Editing a nanobody against a HEAT repeat-containing protein

The target, a HEAT repeat-containing protein from Achromobacter sp. MFA1 R4, or possibly one domain of it: MANLYTKSEIERLLGSTDRSVVADALLNLCFNSDDPEWILDKCIQAIKDGGDDEIKGLAITCIGHVARMHKRIDRNRVMPILDRELDNPVLSGRAQDALDDIDQFVE

The starting binder, a 112-residue nanobody: EVQLVESGGGLVQAGGSLRLSCVASGITDGLIAMAWYRQPPGNERDWVATIFGDFTMYADSVKGRFTVSRDNAKNTLYLQMNSLEPEDTATYYCWDYGRNIWGQGTLVTVSS

Modelled complex:
């Protein structure tokens, strides 16, 4: 049975050196929290901390999900992050998809 | 009621291939974020692969051999498993992150 994690447990798991643990934590926080500002905080932190494009890509996709589900996002916090990743050839497609989600779903 | 049902498991020789399916029933909004897990005999459940939108990620032990995909027209998650090894022997489960549900599992046995 899958674990439902507290915010404290998620934050501990996000500090793991095991990429699969970090990815699982990001997916859990993205889908299982009703606190979009906290979700956004953790996604931004994962993008800023990451040297791992796979984890960054997942966090970017999670930002798009916040836009779709919660209809509100702090553009001042997220736009500089996504704009920077447009310059990353590995992540530019994902960054553009998240920007498109913000344009389409955020009121 | 939403249910996930895995199929496609069986006995296969090392080097062989299998394609697992996970069919979701009772859903109206598609498969958004899904994963495959596996439980080797006598061991804990290990993560295998995740798909979320166009994002995919694989455990290092299966990278290059396994491919996760989905067909939302059929509400089906797939795991294509190539170059199978005895260490891949496990019961394989699908997981739905958005709905917090597991499938019942399908057994894969890889003989040497």
């Amino acid at each position: 049975m899958a674990n439902l994690y507290t915010k404290s447990e998620i934050e501990r798991l996000l500090g793991s050196t095991d990429r699969s643990v970090v990815a699982d934590a990001l997916l859990n926080l993205c889908f299982n929290s009703d606190d979009p500002e906290w979700i956004l905080d953790k996604c931004i932190q994962a993008i800023k901390d990451g040297g791992d494009d796979e984890i960054k890509g997942l966090a970017i996709t999670c930002i798009g999900h916040v836009a779709r589900m919660h209809k509100r996002i702090d553009r001042n916090r997220v736009m500089p992050i996504l704009d920077r990743e447009l310059d990353n050839p590995v992540l530019s497609g994902r960054a553009q998809d998240a920007l498109d989600d913000i344009d389409q779903f955020v009121e | 009621e939403v249910q996930l049902v895995e199929s496609g498991g069986g006995l296969v020789q090392a080097g062989g291939s299998l394609r697992l399916s996970c069919v979701a029933s009772g859903i109206t909004d598609g498969l958004i974020a899904m994963a495959w897990y596996r439980q080797p005999p006598g061991n804990e459940r290990d993560w295998v692969a995740t798909i979320f939108g166009d994002f995919t990620m694989y455990a290092d032990s299966v990278k290059g051999r396994f491919t996760v995909s989905r067909d939302n027209a059929k509400n089906t998650l797939y795991l294509q498993m190539n170059s199978l090894e005895p260490e891949d022997t496990a019961t394989y489960y699908c997981w739905d992150y958005g709905r917090n549900i597991w499938g019942q599992g399908t057994l894969v046995t890889v003989s040497s």

The site is largely helical. It offers hydrophobic side chains, including Leu27, Phe31 and Leu58, along with charged ones: Arg19, Asp24, Glu54, Arg94 and Asp97. The nanobody meets it with all three CDR loops and some framework residues. Numbering runs sequentially along each chain and follows no antibody scheme. Every edit is in the binder. All structures and binding changes come from a computer model's assessment of each variant, and none is measured.

1. The first candidate combines p.Asp54Lys and p.Asn100Gln, and is predicted to boost binding. In CDR2, binder Asp54 sits near the like charge of target Asp97, whereas lysine forms a salt bridge with it and packs against target Arg94. In CDR3, Gln100 trades a hydrogen bond to target Asn32 for packing. Relief of charge repulsion is a plausible cause, though neither edit is tested alone. Both enter the running best.

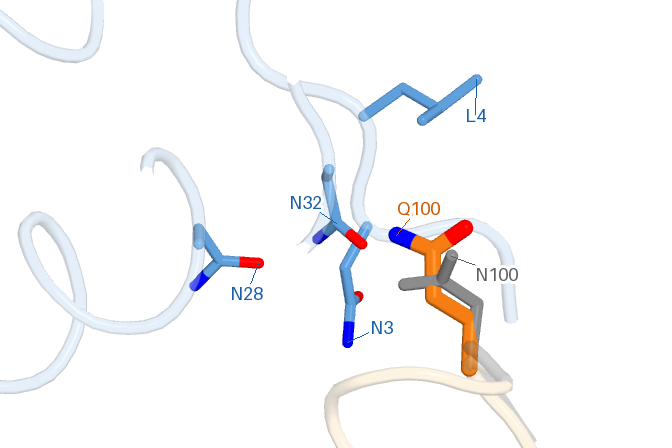
The edit p.Asn100Gln near target Asn28 and Asn32, with the old side chain gray, the new one orange and target residues blue. Each close-up shows one of several predicted models, with close polar atoms joined by dashes; the text goes by what most predictions agree on, which may be fewer bonds.

2. With p.Phe55Tyr and p.Gly98Tyr, computed binding goes down sharply. The CDR2 ring at 55 leaves target Glu54 and Leu58 for Thr61 and Arg94, and hydrogen-bonds to target Asp97. In CDR3, Tyr98 packs on target Phe31 and Met69, where glycine makes little contact. The new contacts may not repay the loss of the old ones, and the pair is dropped.

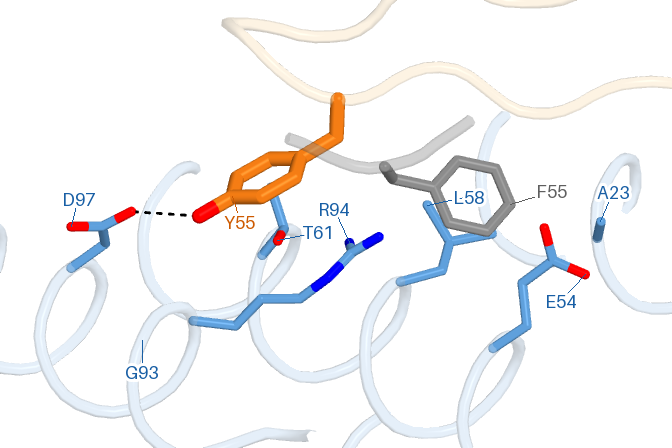
The edit p.Phe55Tyr amid target Glu54, Leu58, Thr61, Arg94 and Asp97.

3. The edits p.Lys54Ser and p.Gly98Gln leave the modelled interaction about as strong as before. Binder Ser54 gives up the salt bridge to target Asp97 but hydrogen-bonds to target Arg94, while binder Gln98 rests on target Phe31. The salt bridge therefore appears replaceable, at least in this combination. The running best is unchanged.

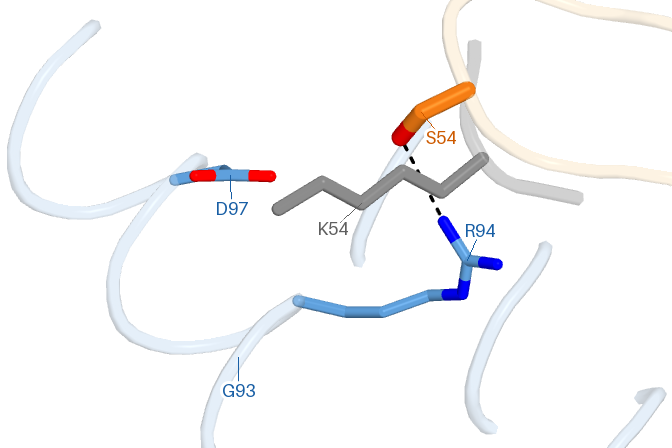
The edit p.Lys54Ser beside target Gly93, Arg94 and Asp97.

4. Pairing p.Phe52Ile with p.Phe55Lys is predicted to diminish binding greatly, and the model cannot place this candidate with confidence. In the running best, Phe52 of CDR2 fills a pocket lined by target Leu27, Cys30, Phe31, Leu58, Thr61, Cys62 and His65. Isoleucine may fill it poorly, and Lys55 could bring positive charge near target Arg94, but both explanations are conjecture. Neither edit is kept.

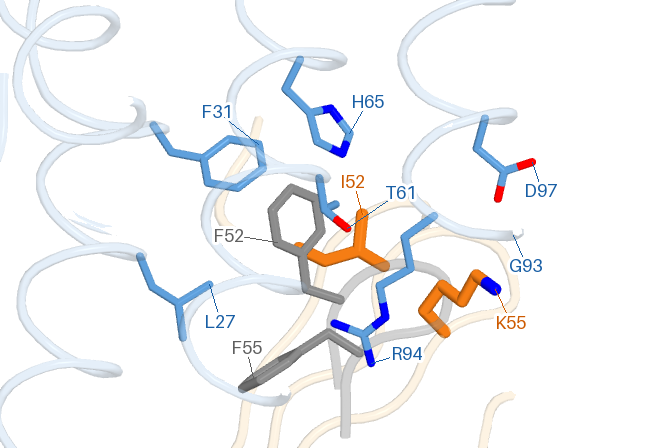
The edits p.Phe52Ile and p.Phe55Lys with target Leu27, Phe31, Thr61, His65 and Arg94.

5. The modelled interaction gets weaker with p.Met57Leu and p.Tyr97Arg. In CDR2, Leu57 keeps methionine's contact with target Ser20 but loses Arg19. In CDR3, Arg97 packs on target Leu27 and Phe31 as tyrosine does, and adds a salt bridge to target Asp24. An aromatic ring may suit that hydrophobic surface better, despite the added charge pair. The candidate is set aside.

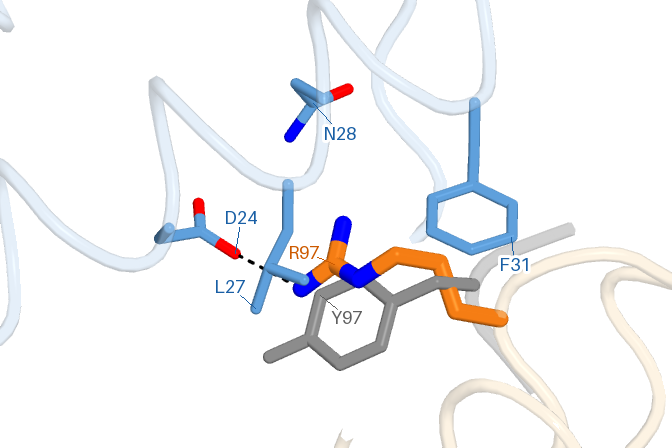
The edit p.Tyr97Arg near target Asp24, Leu27, Asn28 and Phe31.

6. Next come p.Phe55Pro and p.Gly98Leu, and computed binding goes down steeply. Binder position 55 again exchanges target Glu54 and Leu58 for Thr61 and Arg94, while binder Leu98 lies against target Phe31. Proline also restricts the backbone. The parallel with candidate 2 suggests that contact with target Leu58 matters, although both candidates also replace binder Gly98. These edits are discarded.

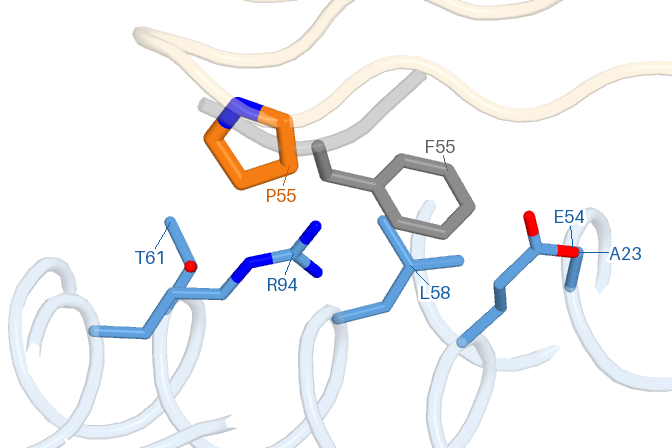
The edit p.Phe55Pro with target Glu54, Leu58, Thr61 and Arg94.

7. Under p.Thr50Asn and p.Phe55Glu, computed binding holds roughly level. In CDR2, Asn50 packs on target Leu27, which threonine only grazes. Binder Glu55 keeps contact with target Leu58, adds Gly57 and forms a salt bridge with target Arg94. Position 55 evidently need not be aromatic, and a flexible polar side chain can reach both surfaces. The running best stays.

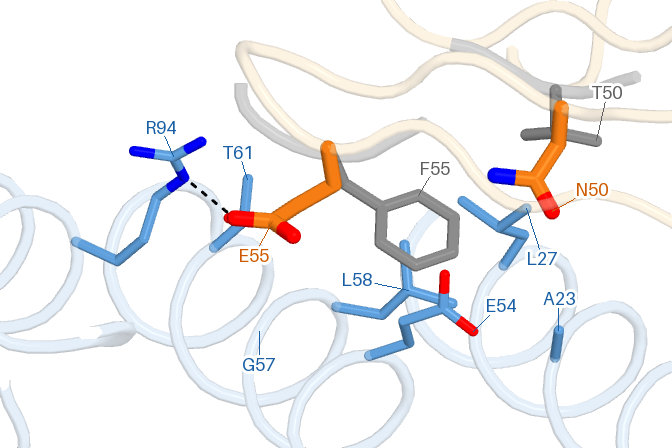
The edits p.Phe55Glu and p.Thr50Asn among target Leu27, Gly57, Leu58 and Arg94.

8. A candidate bearing p.Ala33Pro and p.Met57Ser is predicted to diminish binding severely, with no reliable placement on the target. In the running best, Ala33 of CDR1 touches target Phe31, and binder Met57 lies on target Arg19 and Ser20. Proline might distort the loop, and serine offers little nonpolar surface, but neither idea can be checked here. Both edits are left behind.

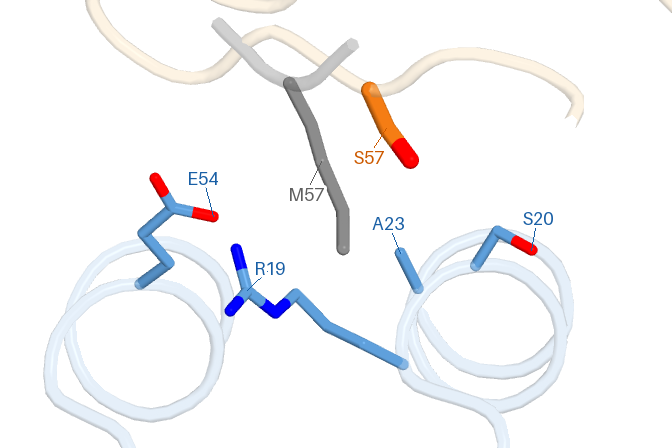
The edit p.Met57Ser near target Arg19, Ser20, Ala23 and Glu54.

9. With p.Phe52Trp and p.Lys54Asn, the modelled interaction gets much weaker. Binder Trp52 touches the same pocket residues as phenylalanine, so its contacts do not explain the fall, though its larger ring might fit less comfortably. Binder Asn54 loses the salt bridge to target Asp97 and, unlike the earlier serine, scarcely reaches target Arg94. The pair is not retained.

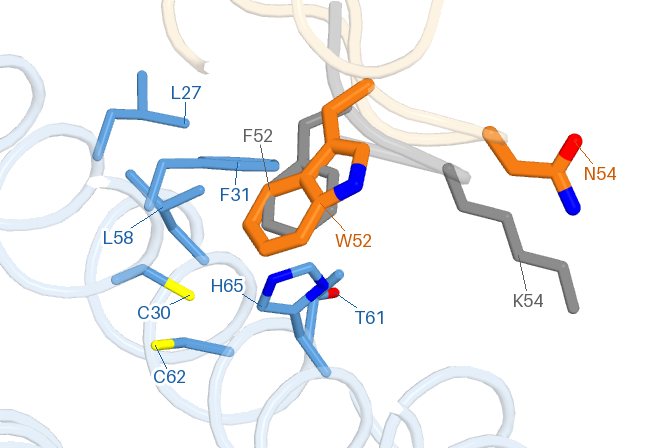
The edits p.Phe52Trp and p.Lys54Asn, shown with target Leu27, Phe31, Leu58 and His65.

10. Combining p.Lys54His and p.Tyr97Thr makes computed binding go down a long way. Binder His54 loses the salt bridge and only brushes target Arg94. The short binder Thr97 retains target Phe31 but misses Leu27, and binder Phe52 loses contact with target Cys30 and Cys62. Packing thins in several places, which probably contributes. The running best stands.

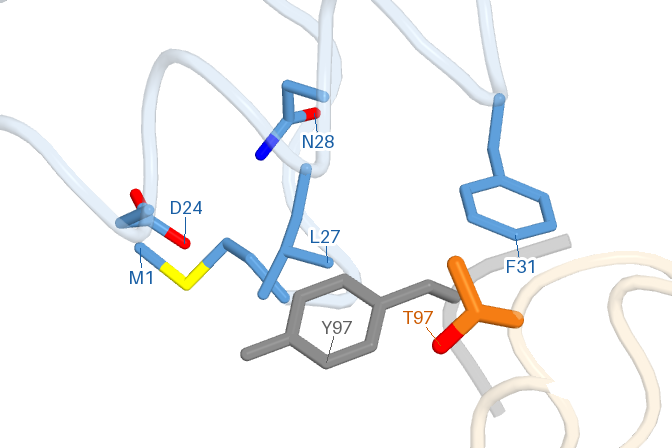
The edit p.Tyr97Thr beside target Asp24, Leu27 and Phe31.

11. The edits p.Phe52Thr and p.Trp95Leu are predicted to diminish binding heavily, and the resulting complex is too uncertain to read. Threonine is much smaller and more polar than the ring it replaces in the target pocket. Trp95 of CDR3 has only glancing contact with target Met1 and Asn3, so position 52 is the likelier cause, though tryptophan might support the nanobody's own structure. Neither edit goes forward.

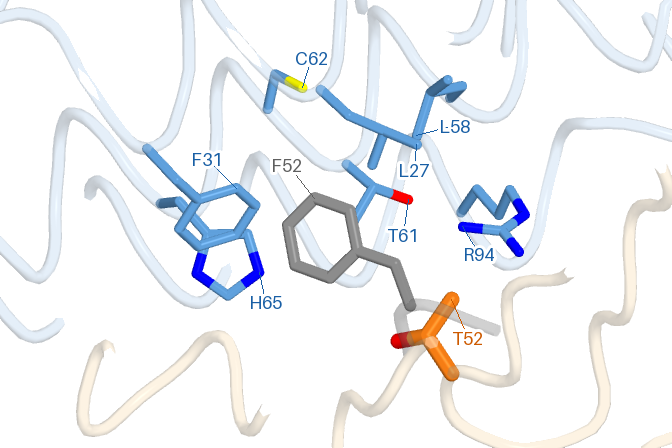
The edit p.Phe52Thr among target Leu27, Phe31, Leu58, Thr61, Cys62 and His65.

12. For p.Lys54Arg with p.Met57Asn, the modelled interaction gets far weaker. Binder Arg54 preserves the salt bridge to target Asp97 and the packing on Arg94, and adds target Gly93. Binder Asn57 replaces packing on target Arg19 and Ser20 with a hydrogen bond to Arg19. Suspicion falls on the loss of a nonpolar side chain at 57, but arginine's bulk cannot be excluded. The candidate is dropped.

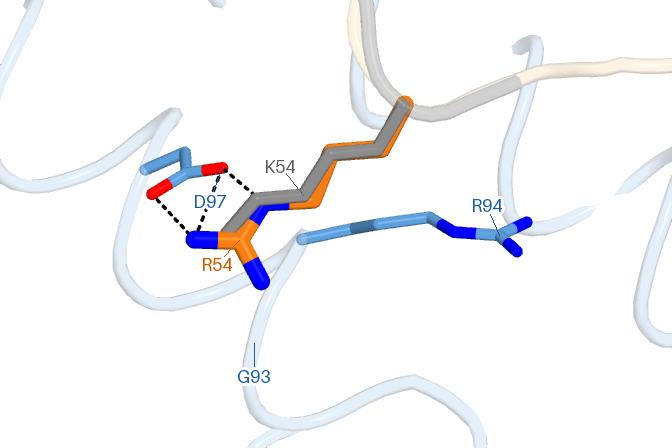
The edit p.Lys54Arg near target Gly93, Arg94 and Asp97.

13. Computed binding goes down drastically with p.Phe55Lys and p.Thr56His, and no trustworthy binding arrangement emerges. In the running best, binder Phe55 packs on target Glu54 and Leu58, while its neighbour Thr56 hardly meets target Glu54. Lys55 also features in candidate 4, consistent with repulsion from target Arg94, though each time it has a partner edit. Nothing is carried forward.

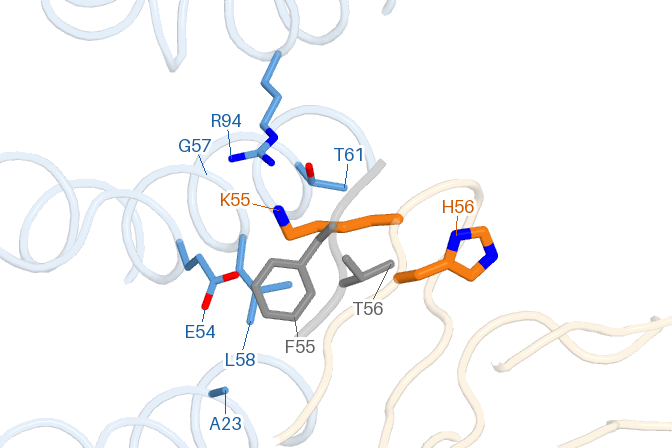
The edits p.Phe55Lys and p.Thr56His with target Glu54, Leu58 and Arg94.

14. Together, p.Met34Val and p.Thr56Ile are predicted to boost binding. Position 34 in CDR1 has no stable target contact before or after, and binder Ile56 skims target Glu54 just as threonine does. The contacts leave the gain unexplained, and an effect on loop shape is only a guess. Both edits join the running best.

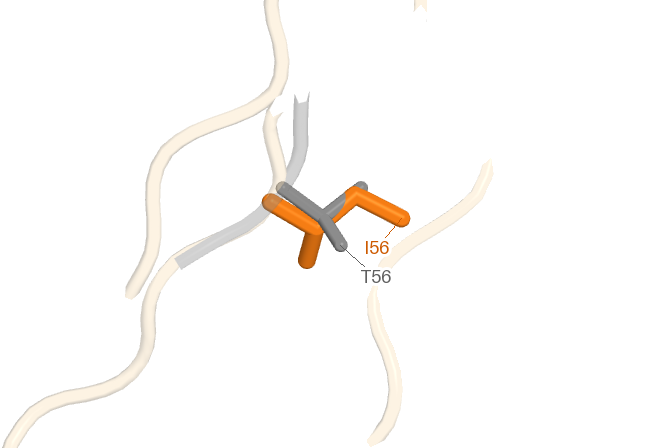
The edit p.Thr56Ile, with no target residue near enough to be drawn.

15. Introducing p.Ile32Met and p.Phe52His makes the modelled interaction much weaker. In CDR1, Met32 loses isoleucine's packing on target Phe31. Binder His52 retains only target Phe31 and Thr61 from the pocket. A smaller, more polar ring probably suits this largely hydrophobic hollow poorly, although the two losses cannot be separated. Neither edit is adopted.

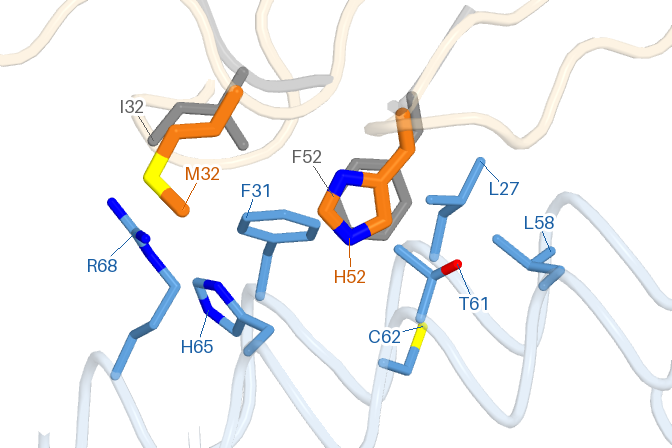
The edits p.Phe52His and p.Ile32Met near target Leu27, Phe31, Leu58 and Thr61.

16. With p.Phe55Gln and p.Met57Val, computed binding goes up. Binder Gln55 keeps contact with target Leu58, adds Gly57 and Arg94, and hydrogen-bonds to the backbone of target Glu54. Binder Val57 leaves target Arg19, Ser20 and Ala23 and packs on Glu54 and Leu58, the surface that Phe55 previously covers. The backbone of binder Tyr58 also gains a hydrogen bond to target Arg19. The two edits seem complementary, and both pass into the running best.

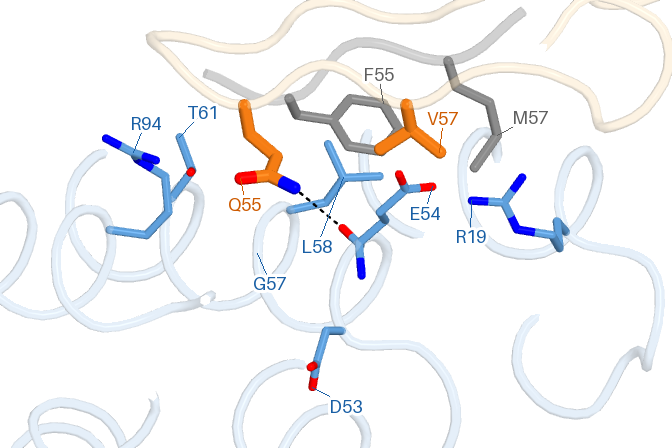
The edits p.Phe55Gln and p.Met57Val among target Arg19, Glu54, Gly57, Leu58 and Arg94.

17. The pair p.Phe52His and p.Gln100Arg is predicted to diminish binding. Binder His52 holds more of the pocket this time but still misses target Cys30, Leu58 and His65. Binder Arg100 packs on target Leu4 and Asn32, giving up the hydrogen bond that Gln100 now makes to Asn32. Either loss could matter, and the running best is retained.

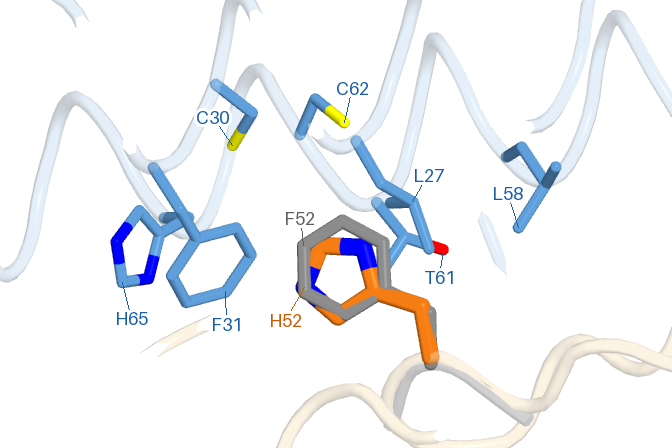
The edit p.Phe52His within target Leu27, Cys30, Phe31, Leu58, Thr61, Cys62 and His65.

18. With p.Ala59Arg and p.Tyr97Val, the modelled interaction gets far weaker, and the binder's position is uncertain. In the running best, Tyr97 hydrogen-bonds to target Asp24 and packs on Leu27 and Phe31. Valine lacks both its hydroxyl and its reach. In CDR2, Ala59 lies at the edge of target Arg19, so arginine there might be repelled. Both edits are dropped.

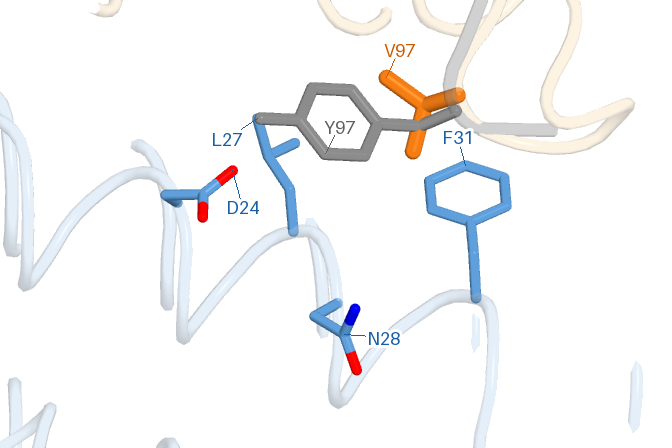
The edit p.Tyr97Val near target Asp24, Leu27, Asn28 and Phe31.

The best design overall is candidate 16, carrying p.Met34Val, p.Asp54Lys, p.Phe55Gln, p.Thr56Ile, p.Met57Val and p.Asn100Gln. Its interface is confidently modelled, and its predicted binding is far stronger than that of the starting design.

Its sequence: EVQLVESGGGLVQAGGSLRLSCVASGITDGLIAVAWYRQPPGNERDWVATIFGKQIVYADSVKGRFTVSRDNAKNTLYLQMNSLEPEDTATYYCWDYGRQIWGQGTLVTVSS

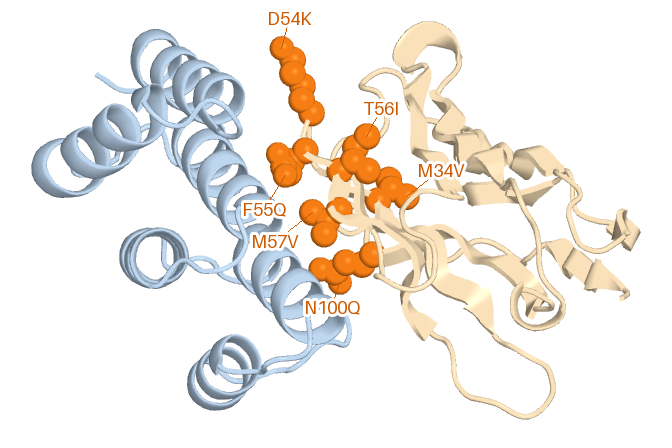
The whole final complex, with the target pale blue, the binder pale orange and side chains that differ from the start as orange spheres.

What does this target want from a binder? The predictions favor two aromatic anchors: Phe52 in the pocket between target Leu27, Phe31 and Leu58, and Tyr97 across target Leu27 and Phe31 with its hydroxyl at Asp24. Every candidate replacing either has weaker computed binding, although each also carries a second edit.

Around these anchors, the predictions favor lysine at binder position 54, facing target Asp97, with serine apparently tolerated. At binder 55 they favor a flexible polar residue spanning target Leu58 and Arg94, preferably glutamine paired with a compact, nonpolar Val57. Binder Gln100 can hydrogen-bond to target Asn32, while Val34 and Ile56 are favored as a pair for unclear reasons. The predictions argue against aspartate at binder 54, lysine, proline or tyrosine at 55, small polar residues at 57 and bulky hydrophobic residues at 98, always with the caution that these edits are judged in pairs.